Shaping a nanobody against a DUF1232 domain-containing protein

The starting design is a 113-residue nanobody that rests all three CDR loops and a little of its framework against a largely helical site. Its target is a DUF1232 domain-containing protein from Cytophagales.

Target sequence: MRNRTDDFLTKVLQFINKEEAEDIAQKPGEIDQLVDKSKRKMTSVKGKQKVNFKDFFFHLTTFQRLLRAYARKEYPSLPWKSLLSIIGAILYFINPLDLIPDFIPAIGLIDDITLLAWVYKSIAGDVARFEVWEQNRRIAHN

Starting nanobody: EVQLVESGGGVVQPGGSLRLSCVASRIDYSINLMAWYRQTPGNQRDWLATISYKGGTEYADSVKGRFTVSRDNAKNTVYLQMNSLRPEDTALYYCRDGIYEYWGQGTLVTVSS

The two are predicted to dock like this:
């Protein structure tokens, strides 16, 4: 049975996707800038949360590599909804206070670490396909 | 496979308190979005409360003000503090992973004289 927080996370992601993620997704240069911003913020938060730091880094760096490959047209097969979800999660990680909709009453329930993990799981099939492609590419270049 | 393990259930008098705990069976699995449910025989599991990684919470109206969900991320543990317990709170209590949807086996809470 779905929990109530899954509904809230879906609403927040849909709001982010409608407002900013679609604009970024259409412009490879803006995707690259987003990845760069997320890498800088990731460095600044390093060392604060040791217990969940491996999972958080793993999810975030996987998304960064995926977005970069998409922007360079090296991996164009990522579904549009998955691309928007990844961009939305990273936008929220970079600027969570600027993107919180005024009409969502449980604002404290939705945080960047929770949303990132949720998106990763929601598109796990697409992520797995990307990782196979990435590994095959590394073998071919080595 | 990850298993969630609830503990802290027992028998308590009306008006009493209990604190439930929930941990993952694997030490390399970090719990994230977590929720508490309860179930009486013959009924669906009722959602009670949800907690996000950074401690944001939401409660069902039936338990607001009496139950408090909390977490200790250093211990990879989520808690449900139940106060002012009533006979109708008697149920099997479950934690659930809100991201991967794992369930625990539950812990029994009985509120009776």
């Amino acid at each position: 049975m779905r929990n109530r927080t899954d509904d809230f996370l879906t609403k927040v992601l849909q709001f982010i996707n409608k407002e900013e993620a679609e604009d970024i997704a259409q412009k490879p240069g803006e995707i690259d800038q987003l990845v760069d911003k997320s890498k800088r913020k990731m460095t600044s938060v390093k060392g604060k949360q040791k217990v969940n730091f491996k999972d958080f880094f793993f999810h975030l760096t996987t998304f960064q590599r995926l977005l970069r490959a998409y922007a360079r047209k090296e991996y164009p097969s990522l579904p549009w909804k998955s691309l928007l979800s990844i961009i939305g999660a990273i936008l929220y990680f970079i600027n969570p206070l600027d993107l919180i909709p005024d009409f969502i009453p449980a604002i404290g329930l939705i945080d960047d670490i929770t949303l990132l993990a949720w998106v990763y799981k929601s598109i796990a099939g697409d992520v797995a396909r990307f990782e196979v492609w990435e590994q095959n590419r590394r073998i071919a270049h080595n | 496979e990850v298993q969630l393990v609830e503990s802290g259930g027992g028998v308590v008098q009306p008006g009493g308190s209990l604190r439930l705990s929930c941990v993952a069976s694997r030490i390399d699995y970090s719990i994230n979005l977590m929720a508490w449910y309860r179930q009486t025989p013959g009924n669906q599991r009722d959602w009670l409360a949800t907690i996000s990684y950074k401690g944001g919470t939401e409660y069902a109206d039936s338990v607001k003000g009496r139950f408090t969900v909390s977490r200790d991320n250093a211990k990879n543990t989520v808690y449900l503090q139940m106060n002012s317990l009533r006979p109708e709170d008697t149920a099997l209590y479950y934690c659930r992973d809100g991201i991967y949807e794992y369930w625990g086996q539950g812990t029994l809470v009985t509120v009776s004289s």

Residues are numbered sequentially along each chain, not by an antibody scheme. CDR2 lies along the target's G108 to T114, CDR1 also reaches T114, and CDR3 meets A117, W118 and K121. The binder's framework W47 leans on target R4. All structures and binding outcomes here are computed, and none has been measured.

Binder Y53 rests against target N52 and I113, while its backbone hydrogen-bonds to D111 and T114. Will the target be bound less tightly after Y53H? Yes, far less tightly, by prediction. The mutant finds no reliable position on the target, perhaps because the smaller, more polar histidine covers I113 poorly. Y53 stays.

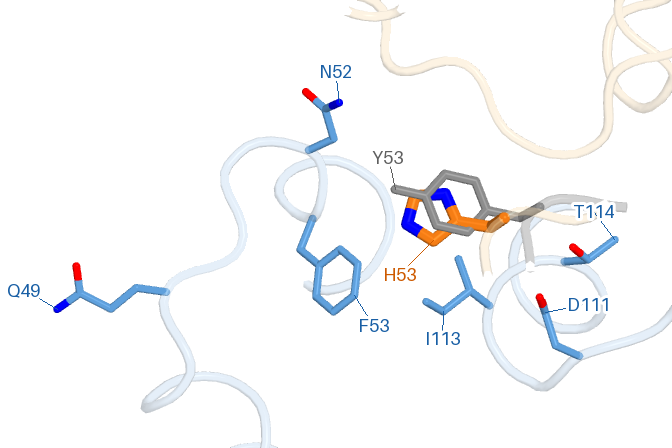
Y53H, with the old side chain gray, the new one orange, and target residues including N52, F53 and I113 blue. In every panel, a dashed line is a polar contact in that particular model; the text counts only contacts that most of the models share.

Binder T57 grazes target L109, G98 grazes target N3, and I99 nestles against target A117, W118 and K121. Do T57V, G98R and I99Q together affect binding? They seem to: predicted binding weakens sharply. No convincing complex forms, and all three are dropped. Glutamine may suit the greasy patch around target W118 badly, though any of the mutations could be responsible.

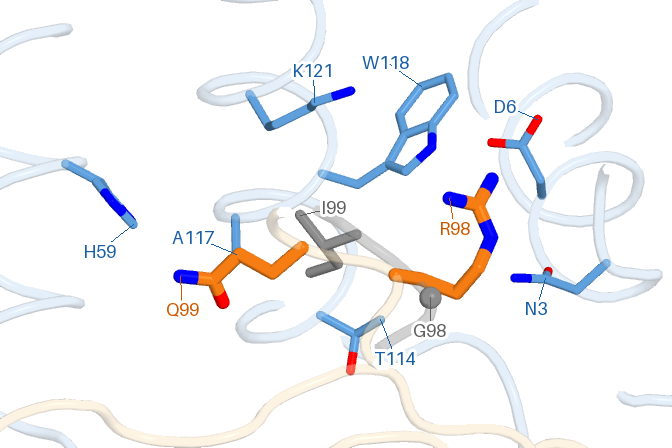
I99Q and G98R, overlaid on the earlier pose beside target N3, A117, W118 and K121.

Binder S30 touches target N52, N32 hydrogen-bonds to target T114, and I99 covers the target's W118 patch. Should you worry about combining S30N, N32D and I99H? Yes, binding is predicted to worsen greatly. The binder's placement becomes uncertain. Position 99 has again turned more polar, but the CDR1 mutations could matter as much. The starting design stands.

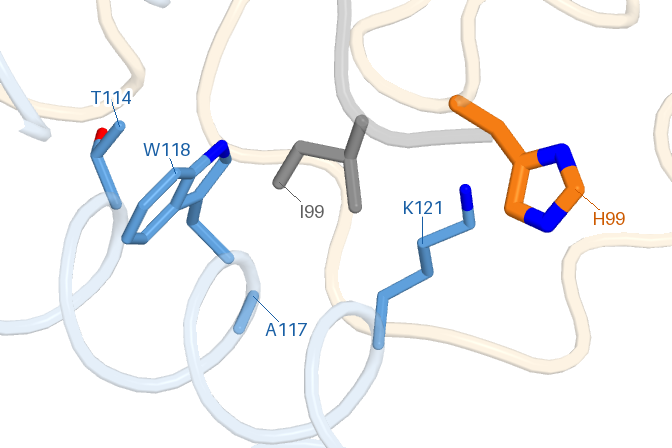
I99H, overlaid on the earlier pose beside target A117, W118 and K121.

T57S removes a methyl group from a binder residue that only brushes target L109. Is this mutant's binding stronger or weaker? Stronger, in the prediction. Serine lightly touches target G108 and L109, too small a difference to explain the gain. This becomes the best design so far.

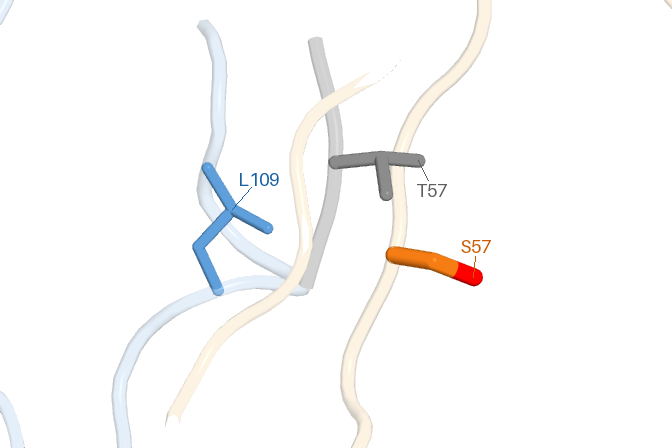
T57S beside target L109.

In this design, binder Y53 lies against target F53 and I113 and hydrogen-bonds to the backbone of target N52. Binder E58 skims target A106 and L109, and G98 skims target N3. Suppose Y53F, E58D and G98P were present: would the nanobody be a poorer binder? No, it is predicted to be a far better one.

Binder F53 gives up the bond to N52 but keeps the hydrophobic contacts and its backbone bonds to target D111 and T114. D58 settles against target R4, A106 and L109, forming a salt bridge with R4, and P98 meets target T5. Binder L33 also gains target L9, while framework Y37 and W47 engage target N3. A closer hold on the target's N-terminal end probably helps, though this mutant cannot divide the credit. All three mutations join T57S in the best design so far.

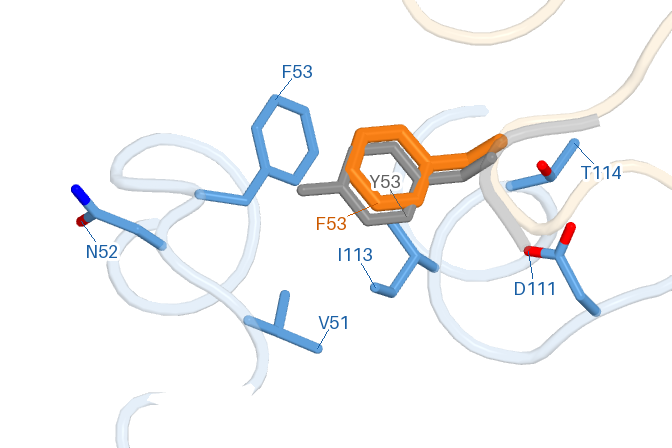
Y53F among target N52, F53, D111, I113 and T114.

Binder R96 now forms a salt bridge with target D6. Will R96N loosen the hold on the target? Yes, the modelled hold is much looser. Asparagine makes no lasting contact, and the binder also loses its N32 and Y37 hydrogen bonds and the contact of L33 with target L9. A short, neutral side chain apparently cannot replace the charge pair. R96 stays.

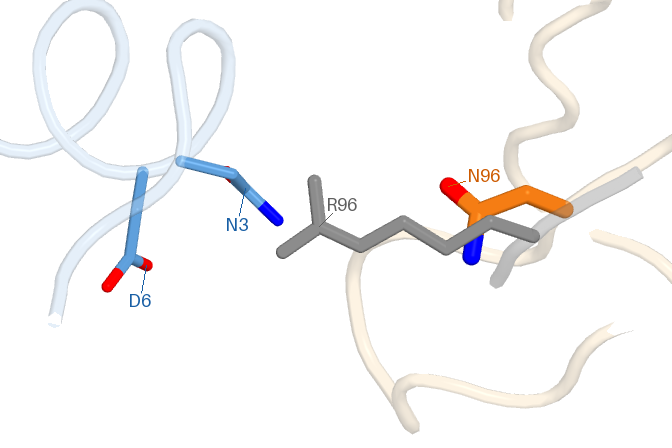
R96N near target N3 and D6.

R96Y puts an aromatic ring in place of the same arginine, the partner of target D6. Does that affect binding? It appears to: computed binding falls steeply. Tyrosine leans on target N3, but the salt bridge is gone, and binder N32 trades its side-chain bond to target T114 for a backbone one. Bulk seems no substitute for positive charge, so arginine is kept.

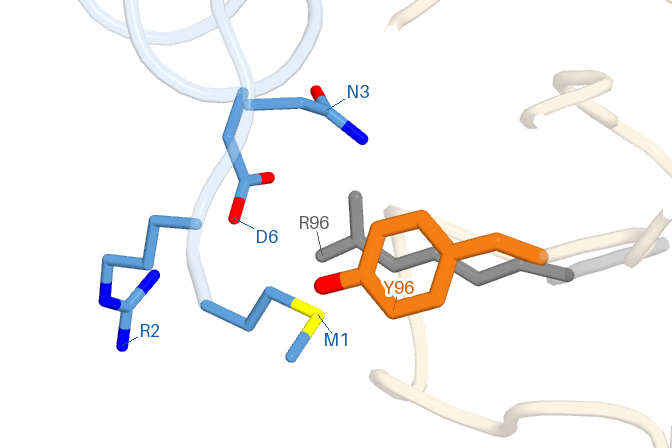
R96Y near target M1, R2, N3 and D6.

Binder D58 pairs with target R4 and touches A106 and L109. Is restoring glutamate with D58E a cause for worry? Yes, binding is expected to be far worse. Glutamate keeps A106 and L109 but loses R4, and binder N32 loses its bond to target T114. Since the charge is unchanged, the extra methylene probably misplaces the carboxylate. This lone reversal shows that D58 matters in the current design, and it stays.

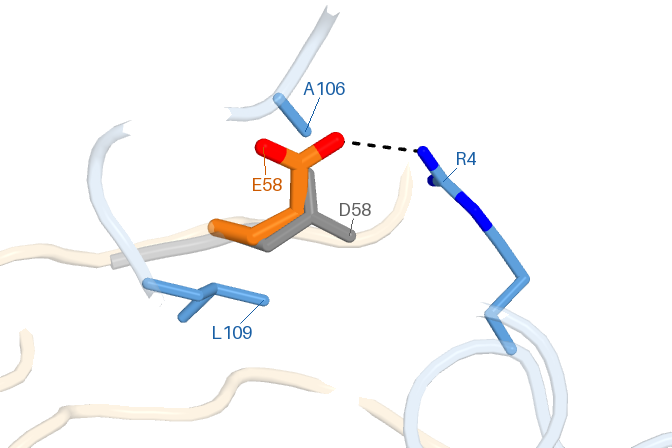
D58E with target R4, A106 and L109.

N32Q lengthens the binder amide that hydrogen-bonds to target T114. Which word fits its binding, stronger or weaker? Weaker, by a wide predicted margin. Q32 bonds to T114 through its backbone instead and touches target A117, while binder D58 slips off target A106. A new backbone bond from binder Y59 to target R4 does not compensate. Asparagine seems to have the better reach and is retained.

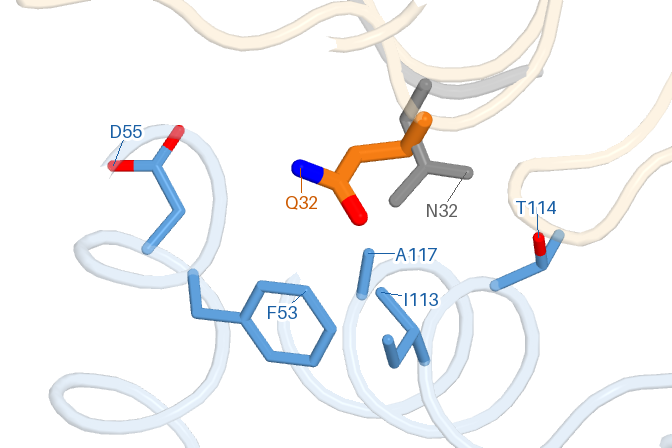
N32Q near target F53, D55, T114 and A117.

Suppose N32P removed that amide, the partner of target T114, altogether. Would this make a poorer binder? Yes, a poorer one by prediction, though the drop is smaller than with glutamine. Proline likewise makes a backbone bond to T114 and touches target A117. Binder S52 loses its bond to target L109, and binder K64 comes close to the similarly charged target R4. Both replacements suggest that asparagine's side-chain bond is valuable, and N32 remains.

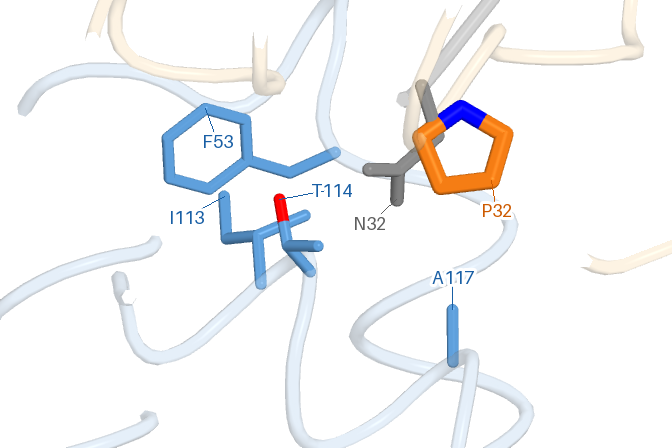
N32P near target I113, T114 and A117.

Binder S52 hydrogen-bonds to target D111 and the L109 backbone, G56 brushes target G108 and L109, and P98 rests on target T5. Will binding be less tight after S52T, G56R and P98A? Yes, it is computed to be far less tight. No dependable docking emerges. The larger CDR2 side chains may crowd the target, but their effect cannot be separated from losing proline. None is kept.

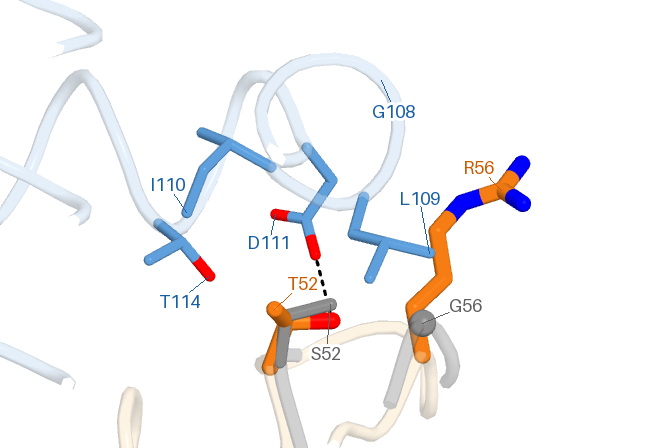
S52T and G56R beside target G108, L109, D111 and T114.

Binder S30 skims target F53 and D55, binder F53 lies on target F53 and I113, and D58 pairs with target R4. Do S30D, F53R and D58E change binding? Apparently so: predicted binding drops heavily, with no settled arrangement for the complex. Arginine probably suits the hydrophobic patch poorly, but D58E was already damaging alone. The set is discarded.

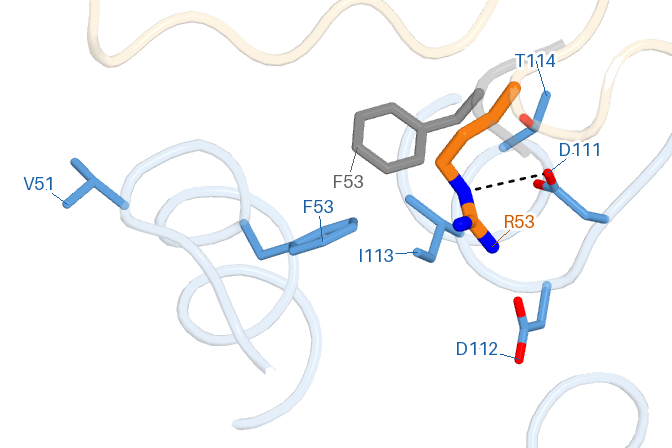
F53R among target V51, F53, D111 and I113.

Binder D58, P98 and Y100 contact target R4, T5 and K121, respectively. Should D58E, P98W and Y100F together concern you? Yes, modelled binding is much worse. All three new residues make only glancing contacts, and the binder loses links to target N3, R4 and L9. A new salt bridge from binder E101 to target K121 does not rescue it. The weakened N-terminal contacts are a likely cause, with D58E again a suspect. The best design so far is unchanged.

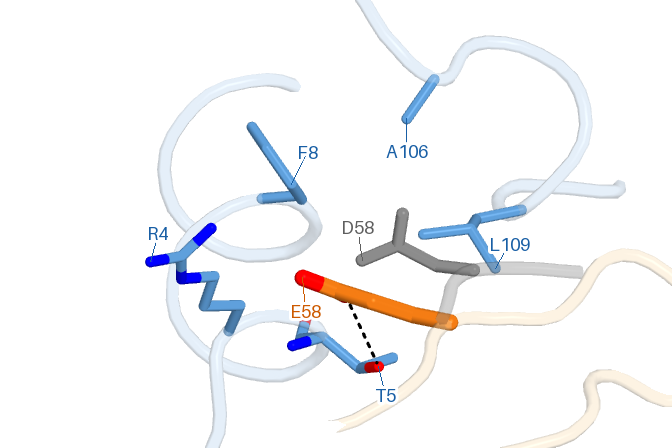
D58E near target R4, T5, F8, A106 and L109.

Binder S52 tucks against target L109 and T114 and hydrogen-bonds to D111. Would you call binding with S52D stronger or weaker? Far weaker, according to the prediction. The mutant cannot be placed with confidence. Aspartate would replace a hydrogen-bond donor with a negative charge beside target D111, probably causing repulsion. Serine stays.

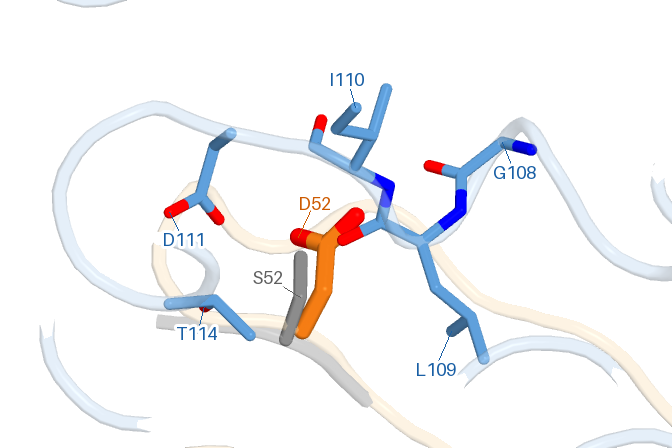
S52D, overlaid on the earlier pose beside target L109, D111 and T114.

Binder Y100 lies against target K121. With Y100K present, would the nanobody bind more poorly? Yes, it is predicted to bind far more poorly. No clear binding position is found, plausibly because a ring resting on lysine has become a second positive charge. Y100 is kept.

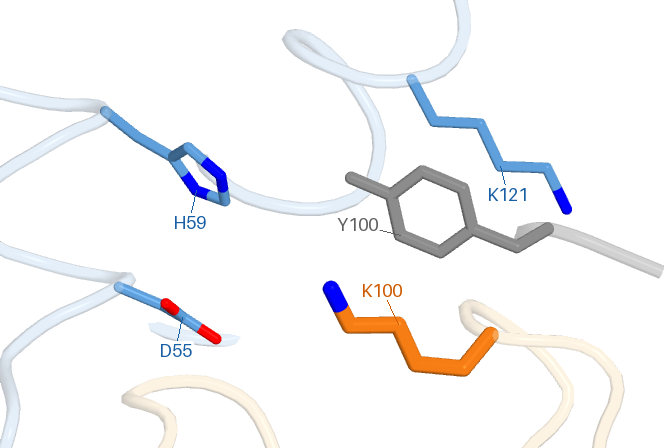
Y100K near target D55, H59 and K121.

The best design overall carries Y53F, T57S, E58D and G98P. Its interface is modelled with confidence, and it is predicted to bind far better than the start.

Final nanobody: EVQLVESGGGVVQPGGSLRLSCVASRIDYSINLMAWYRQTPGNQRDWLATISFKGGSDYADSVKGRFTVSRDNAKNTVYLQMNSLRPEDTALYYCRDPIYEYWGQGTLVTVSS

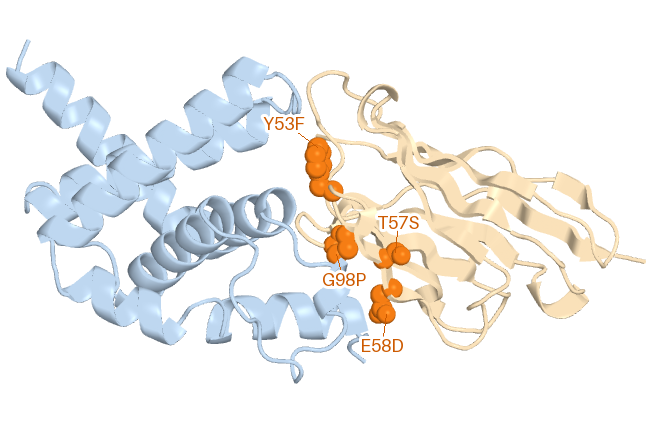
The whole final complex, with the target pale blue, the binder pale orange and side chains that differ from the start as orange spheres.

The predictions favor a binder whose CDR2 fits closely along target L109 to T114. That means a small hydroxyl at binder position 52, a hydrophobic aromatic ring at 53, and serine over threonine at 57, supported by asparagine at 32. They also favor two salt bridges to the target's N-terminal end, from a short aspartate at 58 to target R4 and from arginine at 96 to target D6. Tyrosine at 100 suits target K121. Proline at 98 and isoleucine at 99 appear useful, though neither was changed alone.

The predictions argue against placing like charges opposite target D111 or K121, putting histidine at binder position 53, removing the charge at 96, or lengthening the side chain at 32 or 58 by even one carbon.